# Fitting a minibinder to a bacterial amidase

A phenylalanine sits beside a tryptophan in a loop of N-acetylmuramoyl-L-alanine amidase from a Hyphomicrobiaceae bacterium. This aromatic loop and the helical surface next to it form the site for a 71-residue minibinder. All structures and binding effects here are computed predictions, not laboratory measurements.

Target sequence: MPPPFRPLAIDAFAEAVATYAWRRPVLRVDMHHTWFPAHADWQGEPSVRAMATYHTRDRGFEDIAQHVTIAPDGLIWTGRDWNKTPASIGCNMNPGAFMFEAVGNFDIGNDELAGAQRDAVIAVIDIVQRRFALPVQALLFHREVPQTIKTCPGTSIEKLDILRAVARRRSTLLSGREGLS

Starting binder: DTLKEFKKMIKRYKKYPKIKEVAEKMEKTYKDSGDLKALKALFFIFKKLLREEGLKLNSVEFIFFLKLFQE

A model of the two together, with the target as the first chain:
């Protein structure tokens, strides 16, 4: 079990996912943005701990809602035990999800999902999906849930752009792996 | 409660008239309507004014605004 509130680089996250003693099926990845904190509000570990405090004290959750929080610098902060169902979209839809929050307000005109943070988002989706032999389409945006009016994970983020980037990452890794044999 | 936290925030910024004024507008908006779009717009201004004074949200304010906006 990865300790909570610890930052991982992409390669460390991949190793953690590969070696973790999974006791539940993961059937999809759920992508959220925080909206607040936005990029300028991010303070590192204190921000993740503040979300955990809000989720447990005020929302009544047993733990921080998300399995990982992806920081503006692309570090992947651990949170909820990966064997626990996340507090993602509710309505009995949470079982089977691996949930992450990207730090930022990605509605148009605000933060941009780019650079190291975008690389980490694409990597987290790919790593989890490949660990459980999921198709790239096993990705859910909160705004795709029929009963919400939320824009999460941000109006500037197009689903097809993310799916295309995940597919490209898979293709690159398979080419390299094939060359090693 | 939320209104009590607004009053604490307003008092905290008594020596920063522009910041205090925005906090007062946020309290009034919350009390009168709870208009989330209006609150978010005022919050953006509040943060901009803090940054202009070299300030950032403290830990109490951070959690308060999580409660207000992350739902």
């Amino acid at each position: 079990m990865p300790p909570p509130f610890r930052p991982l680089a992409i390669d460390a996250f991949a190793e953690a996912v590969a070696t973790y003693a999974w006791r539940r099926p993961v059937l999809r990845v759920d992508m959220h943005h925080t909206w607040f904190p936005a990029h300028a509000d991010w303070q590192g570990e204190p921000s993740v701990r503040a979300m955990a405090t809000y989720h447990t004290r005020d929302r009544g959750f047993e733990d921080i809602a998300q399995h990982v929080t992806i920081a503006p610098d692309g570090l992947i902060w651990t949170g909820r035990d990966w064997n626990k169902t996340p507090a993602s979209i509710g309505c009995n839809m949470n079982p089977g999800a691996f949930m992450f929050e990207a730090v930022g307000n990605f509605d148009i005109g605000n933060d941009e999902l780019a650079g190291a943070q975008r690389d980490a988002v694409i990597a987290v989706i790919d790593i989890v999906q490949r660990r459980f032999a999921l198709p790239v389409q096993a990705l859910l945006f909160h705004r795709e849930v029929p009963q919400t009016i939320k824009t999460c994970p941000g109006t500037s983020i197009e689903k097809l752009d993310i799916l295309r980037a995940v597919a490209r990452r898979r293709s690159t890794l398979l080419s390299g792996r094939e060359g090693l044999s | 409660d939320t209104l009590k936290e607004f009053k604490k925030m307003i008092k905290r910024y008594k020596k920063y008239p522009k910041i205090k004024e925005v906090a007062e507008k946020m309290e009034k908006t919350y009390k009168d309507s709870g208009d989330l779009k209006a609150l978010k717009a005022l919050f953006f201004i509040f943060k901009k004014l803090l940054r202009e004074e070299g300030l950032k949200l403290n830990s109490v304010e951070f959690i308060f605004f999580l409660k207000l906006f992350q739902e």

At the start, binder Phe43, Leu57, Phe62, Phe65 and Leu66 surround target Phe36, while binder Lys40, Phe43 and Phe69 lie against target Trp35. Binder Lys47 and Lys67 form salt bridges with target Asp41 and Asp58, respectively.

Each trial makes replacements in the reference, the best binder so far, and is compared with it. Replacements made together share their outcome.

## Trial 1

Problem: What happens with Leu66 to Met in helix 4 and Gln70 to His in the tail?

Solution: Computed binding goes down. Met66 keeps leucine's contacts with target Phe36, Ala50, Met51 and Tyr54 and adds Pro37. Where Gln70 only grazes the target, His70 hydrogen-bonds to His55 and the backbone of Thr34 and Phe36. These gains do not explain the loss, and the starting binder remains the reference.

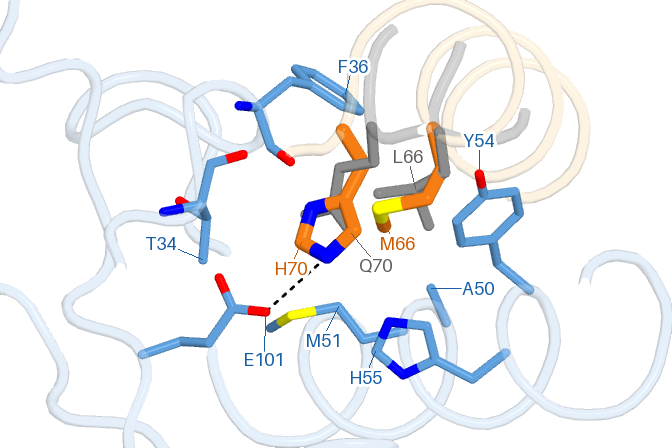
Leu66 to Met and Gln70 to His, with old side chains gray, new ones orange, and target residues including Thr34, Phe36 and His55 blue. In every panel, a dashed line is a polar contact in that particular model; the discussion ignores those that don't recur across predictions.

## Trial 2

Problem: How does helix 4 fare with Ser59 to Phe and Leu66 to Met?

Solution: This pair scores below the reference. Phe59 reaches target Ala50, whereas serine has no lasting contact, and Met66 touches the same residues as leucine. Again, the contacts offer no clear cause.

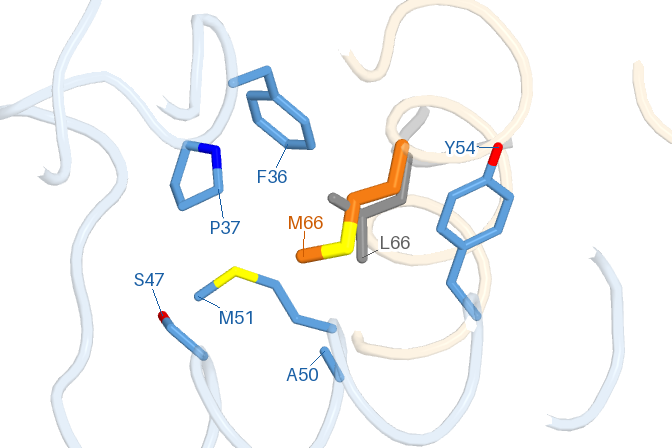
Leu66 to Met, with target Phe36, Ala50, Met51 and Tyr54.

## Trial 3

Problem: What follows from Ser59 to Phe and Phe62 to Thr in helix 4, plus Gln70 to His?

Solution: Computed binding goes up, and all three replacements enter the reference. Phe59 rests on target Arg49 and Ala50, and His70 on Tyr54. The smaller Thr62 keeps target Phe36 and Ala50 but gives up Pro37, Asp41 and Ser47. Binder Arg51 and Lys56 now reach target Ala40 and Gln43, respectively. Moving the bulky ring from position 62 to 59 may let the helix sit better.

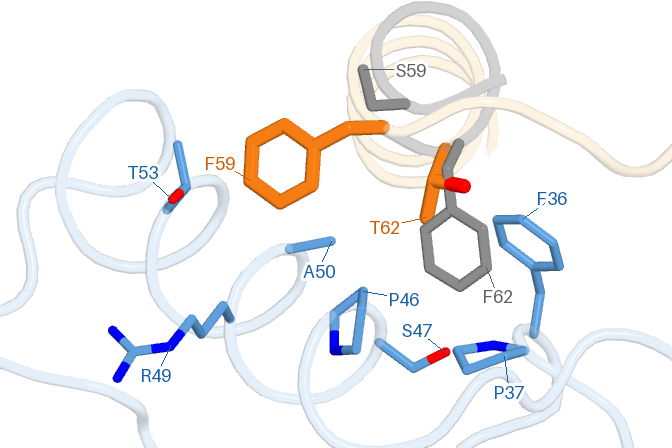
Phe62 to Thr and Ser59 to Phe, with target Phe36, Arg49 and Ala50.

## Trial 4

Problem: What is the effect of Arg51 to Met in helix 3 and Lys56 to Trp in the following loop?

Solution: The variant scores far below the reference. Met51 loses arginine's contact with target Ala40, while Trp56, like lysine, touches target Gln43. Binder Glu71 gains target Trp35. Exchanging charged side chains for hydrophobic ones may suit this edge, near the target's acidic Asp41, poorly.

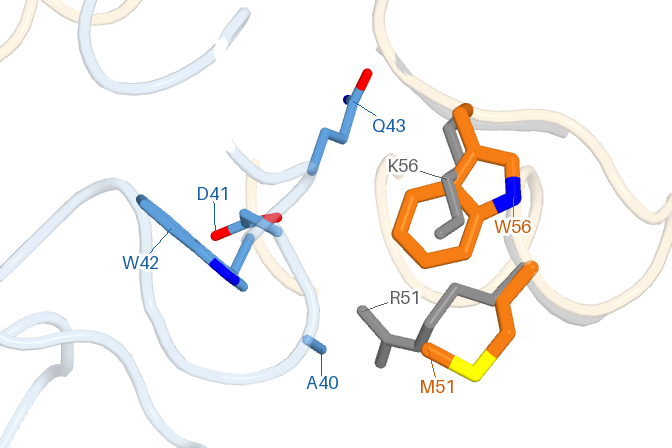
Arg51 to Met and Lys56 to Trp, with target Ala40, Asp41 and Gln43.

## Trial 5

Problem: How do Phe43 to Ile in helix 3 and Ile63 to Ser in helix 4 compare with the reference?

Solution: Computed binding goes down sharply, and the binder cannot be placed reliably. In the reference, Phe43 meets target Phe36, and Ile63 covers target Ala50 and Thr53. Both replacements remove nonpolar surface, which plausibly loosens the packing of both helices.

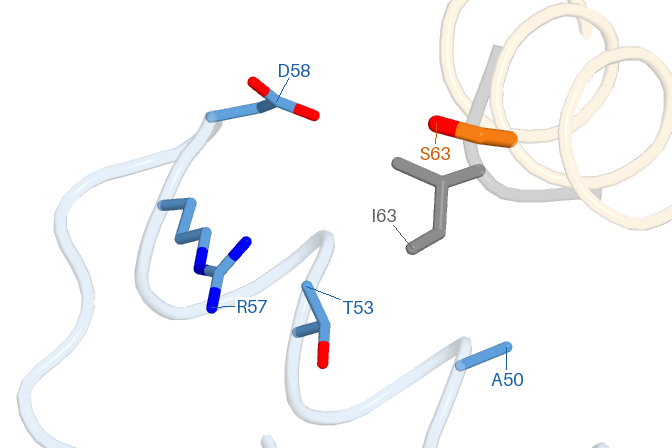
Ile63 to Ser, with target Ala50, Thr53 and Arg57.

## Trial 6

Problem: What comes of Lys56 to Glu in the loop, with Phe59 to Tyr and Leu66 to Tyr in helix 4?

Solution: Together they score far below the reference, leaving the new contacts uncertain. Glu56 reverses a charge beside target Gln43, and Tyr59 adds a hydroxyl to the ring that lies on target Arg49 and Ala50. Leu66 nestles among target Phe36, Ala50, Met51 and Tyr54, where tyrosine may be too bulky.

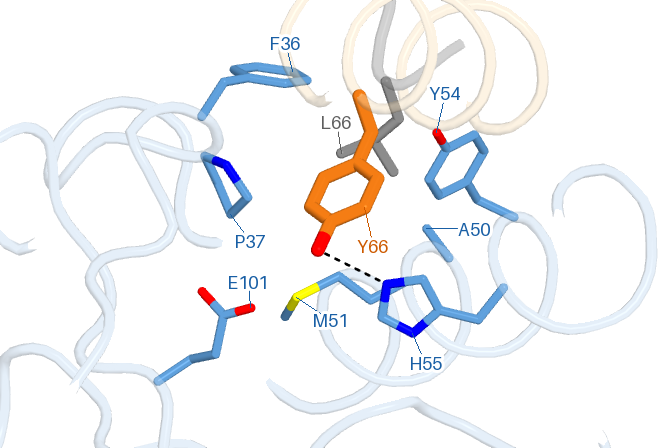
Leu66 to Tyr, with target Phe36, Met51 and Tyr54.

## Trial 7

Problem: What if Phe43 to Leu in helix 3 accompanies Phe59 to Asn and Phe65 to Tyr in helix 4?

Solution: Computed binding goes down steeply, with no dependable model of the complex. The reference sets Phe43 and Phe65 against target Phe36, and Phe59 against target Arg49 and Ala50. Removing two rings and making another more polar probably disrupts this hydrophobic face.

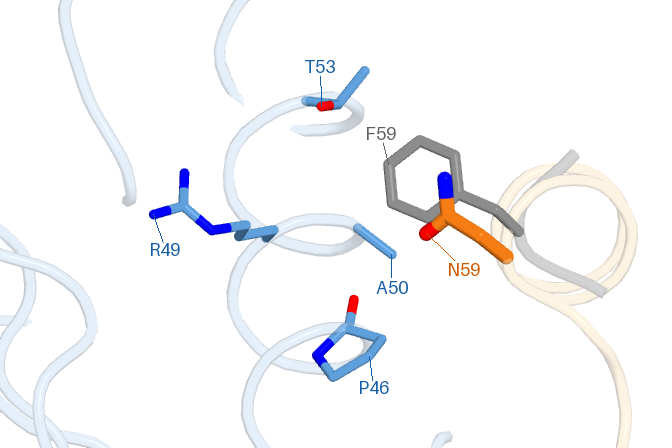
Phe59 to Asn, with target Arg49, Ala50 and Thr53.

## Trial 8

Problem: Where do Lys47 to His in helix 3 and His70 to Tyr in the tail leave the design?

Solution: It scores far below the reference, and its position on the target is unclear. Histidine is shorter than lysine and mostly neutral, so it is unlikely to preserve the salt bridge to target Asp41. Tyr70 also brings a larger ring where His70 meets target Tyr54. Either could contribute.

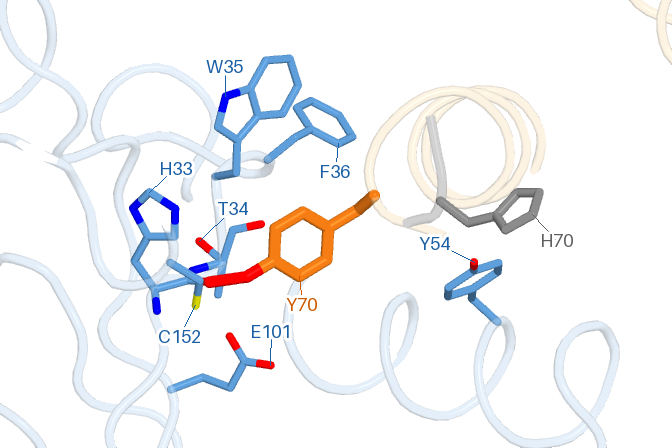
His70 to Tyr, with target Thr34, Trp35, Phe36 and Tyr54.

## Trial 9

Problem: What do Lys56 to Phe in the loop, Phe69 to Tyr in helix 4 and the terminal Glu71 to Gln produce?

Solution: Computed binding goes down by a wide margin, and no trustworthy arrangement emerges. In the reference, these positions touch target Gln43, Trp35 and Lys150, respectively. A hydrophobic ring beside Gln43 or a hydroxyl beside Trp35 may be costly, but the cause is unresolved.

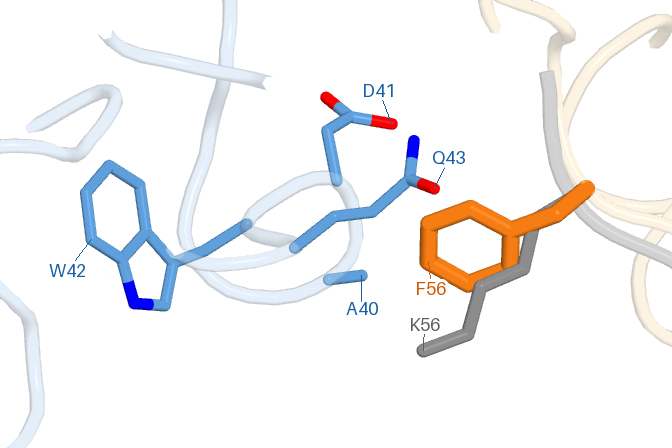
Lys56 to Phe, with target Ala40, Asp41 and Gln43.

## Trial 10

Problem: How does the design respond to Val60 to Glu, Ile63 to Val and Leu66 to Met, all in helix 4?

Solution: It scores above the reference and takes its place. Val63 keeps target Ala50 and Thr53 and adds Tyr54, Met66 adds target Pro37, and binder Phe59 gains target Thr53. Position 60 has no stable target contact before or after, so glutamate may simply suit its exposure to water. Met66 also appears in the losses of trials 1 and 2, suggesting that its value depends on its neighbours or that the other replacements drive this gain.

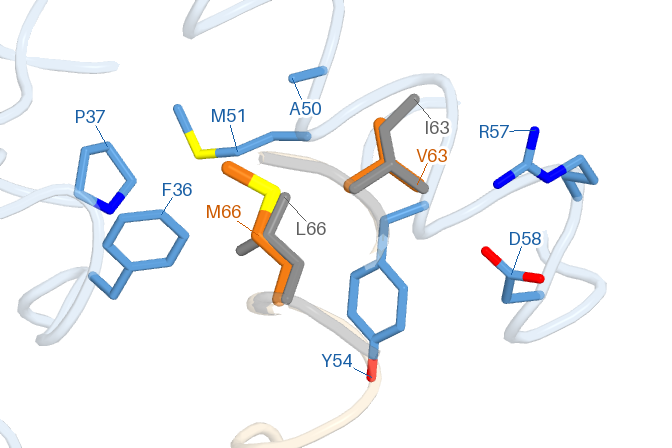
Leu66 to Met and Ile63 to Val, with target Phe36, Pro37, Ala50 and Tyr54.

## Trial 11

Problem: What results from Lys56 to Gln in the loop and Glu71 to Gln at the chain end?

Solution: Computed binding goes up, and both replacements are carried forward. Gln56 keeps the contact with target Gln43. Whereas Glu71 only brushes target Lys150, Gln71 lies against Trp35, where a neutral amide may be more comfortable than a carboxylate. Gln71 also appears in trial 9, which points suspicion at that trial's aromatic replacements.

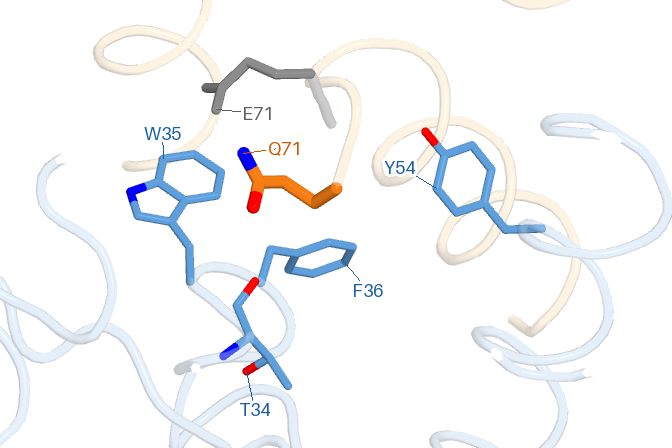
Glu71 to Gln, with the old binder overlaid on the new pose beside target Thr34, Trp35 and Phe36.

## Trial 12

Problem: What happens with Leu57 to Ile in the loop, Met66 to Phe in helix 4 and the terminal Gln71 to Tyr?

Solution: The combination scores far below the reference. Ile57 retains leucine's contact with target Phe36 and its backbone hydrogen bond to Gln43. Phe66 keeps methionine's partners and also touches target Pro37. Tyr71 leaves target Trp35 for Phe36 and Tyr54, forming new hydrogen bonds. Crowding at position 66 or the departure from Trp35 may matter, though the contacts hardly explain so large a fall.

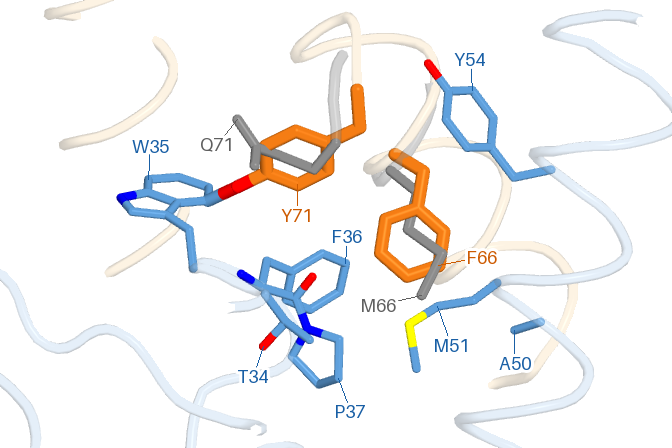
Met66 to Phe and Gln71 to Tyr, with target Trp35, Phe36 and Tyr54.

## Trial 13

Problem: How do Leu57 to Phe, Phe59 to Leu and Met66 to Tyr, spanning the loop and helix 4, fare together?

Solution: Computed binding goes down heavily, and the new contacts cannot be assigned. Leu57 and Met66 both border target Phe36 in the reference, so rigid rings may crowd it. Leu59 offers less surface than phenylalanine for covering target Arg49, Ala50 and Thr53.

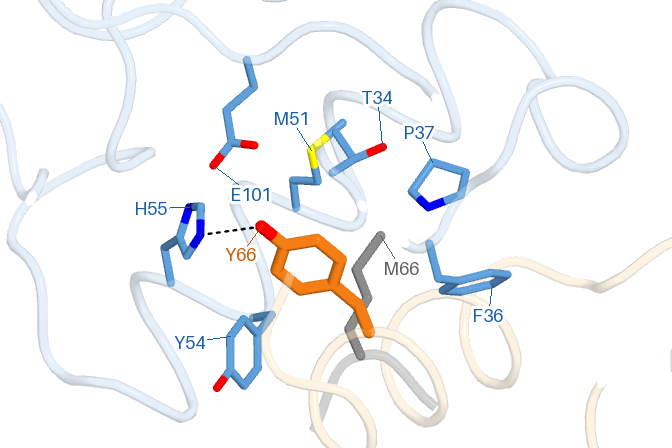
Met66 to Tyr, with target Phe36, Met51, Tyr54 and His55.

## Trial 14

Problem: What follows from Val63 to Thr and Phe69 to Val in helix 4, plus the terminal Gln71 to Phe?

Solution: This design scores below the reference. Thr63 gains a hydrogen bond to target Arg57 but loses Tyr54. Val69 scarcely reaches target Trp35, and Phe71 leaves it. Binder Gln56 also loses target Gln43, and the salt bridge from binder Lys67 to target Asp58 breaks. The new hydrogen bond apparently cannot repay these losses.

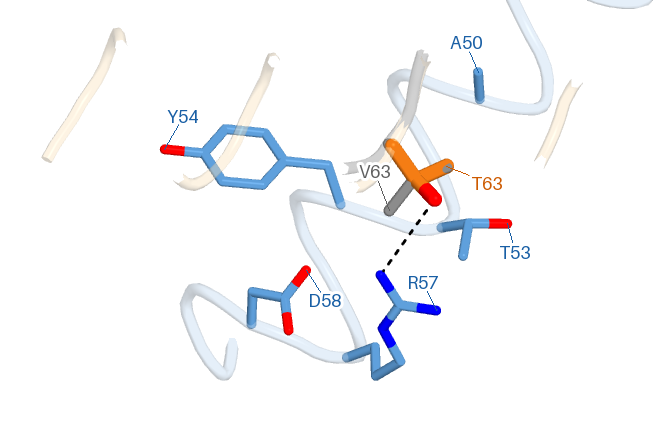
Val63 to Thr, with target Thr53, Tyr54 and Arg57.

## Trial 15

Problem: What is the effect of Thr62 to Asp, Met66 to Tyr and Phe69 to Met along helix 4?

Solution: Computed binding goes down greatly. Asp62 trades packing against target Phe36 and Ala50 for a hydrogen bond to Gln43, and Tyr66 touches target Pro37 but loses Ala50. Met69 stays on target Trp35, which gains binder Phe44 and loses Gln71. A charge and a bulky polar ring probably fit the nonpolar centre of the site poorly.

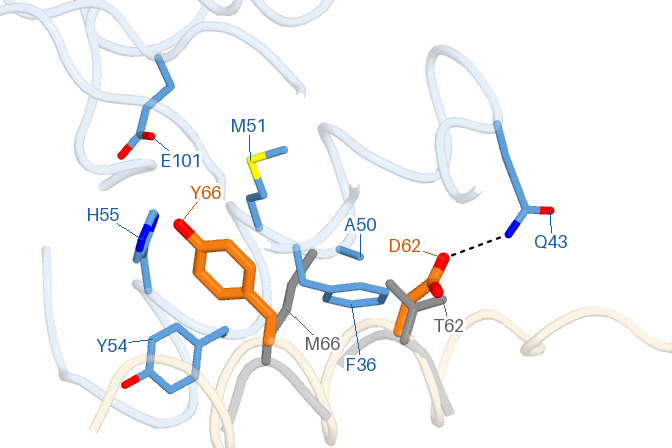
Met66 to Tyr and Thr62 to Asp, with target Phe36, Gln43, Ala50 and Tyr54.

## The resulting design

The best design comes from trial 11. It scores far above the start and has a confidently predicted interface. It carries Lys56 to Gln, Ser59 to Phe, Val60 to Glu, Phe62 to Thr, Ile63 to Val, Leu66 to Met, Gln70 to His and Glu71 to Gln.

Final binder: DTLKEFKKMIKRYKKYPKIKEVAEKMEKTYKDSGDLKALKALFFIFKKLLREEGLQLNFEETVFFMKLFHQ

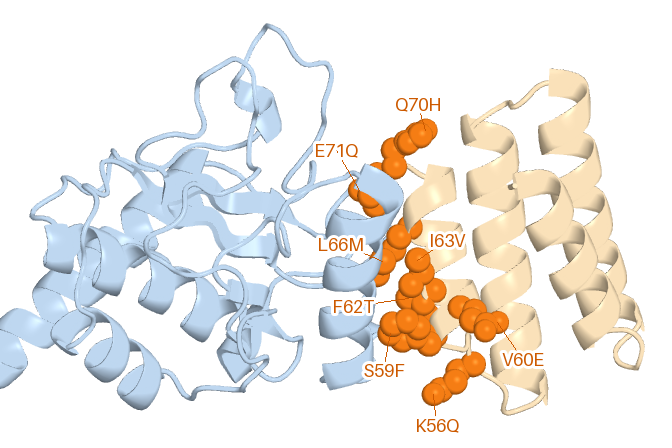
The whole final complex, with the target pale blue, the binder pale orange and side chains that differ from the start as orange spheres.

## What this target wants

No replacement is tested alone, so preferences at single positions are inferences. The predictions favor a largely hydrophobic cradle for target Phe36, built from binder Phe43, Leu57, Thr62, Phe65 and Met66. Target Trp35 is covered by binder Lys40, Phe43, Phe69 and a neutral Gln71.

Along the target helix bearing Ala50 and Tyr54, they favor phenylalanine at binder position 59, a small uncharged residue at 62, a branched nonpolar one at 63, and methionine or leucine at 66. At the rim, they favor Lys47 and Lys67 opposite target Asp41 and Asp58, Arg51 beside target Ala40, and a flexible polar residue at 56.

The predictions argue against aromatic rings at binder positions 56 and 66, since every design carrying one scores far below its reference. They also discourage shrinking the phenylalanines at 43, 59 and 69, or trading nonpolar packing at 62 and 63 for hydrogen bonds.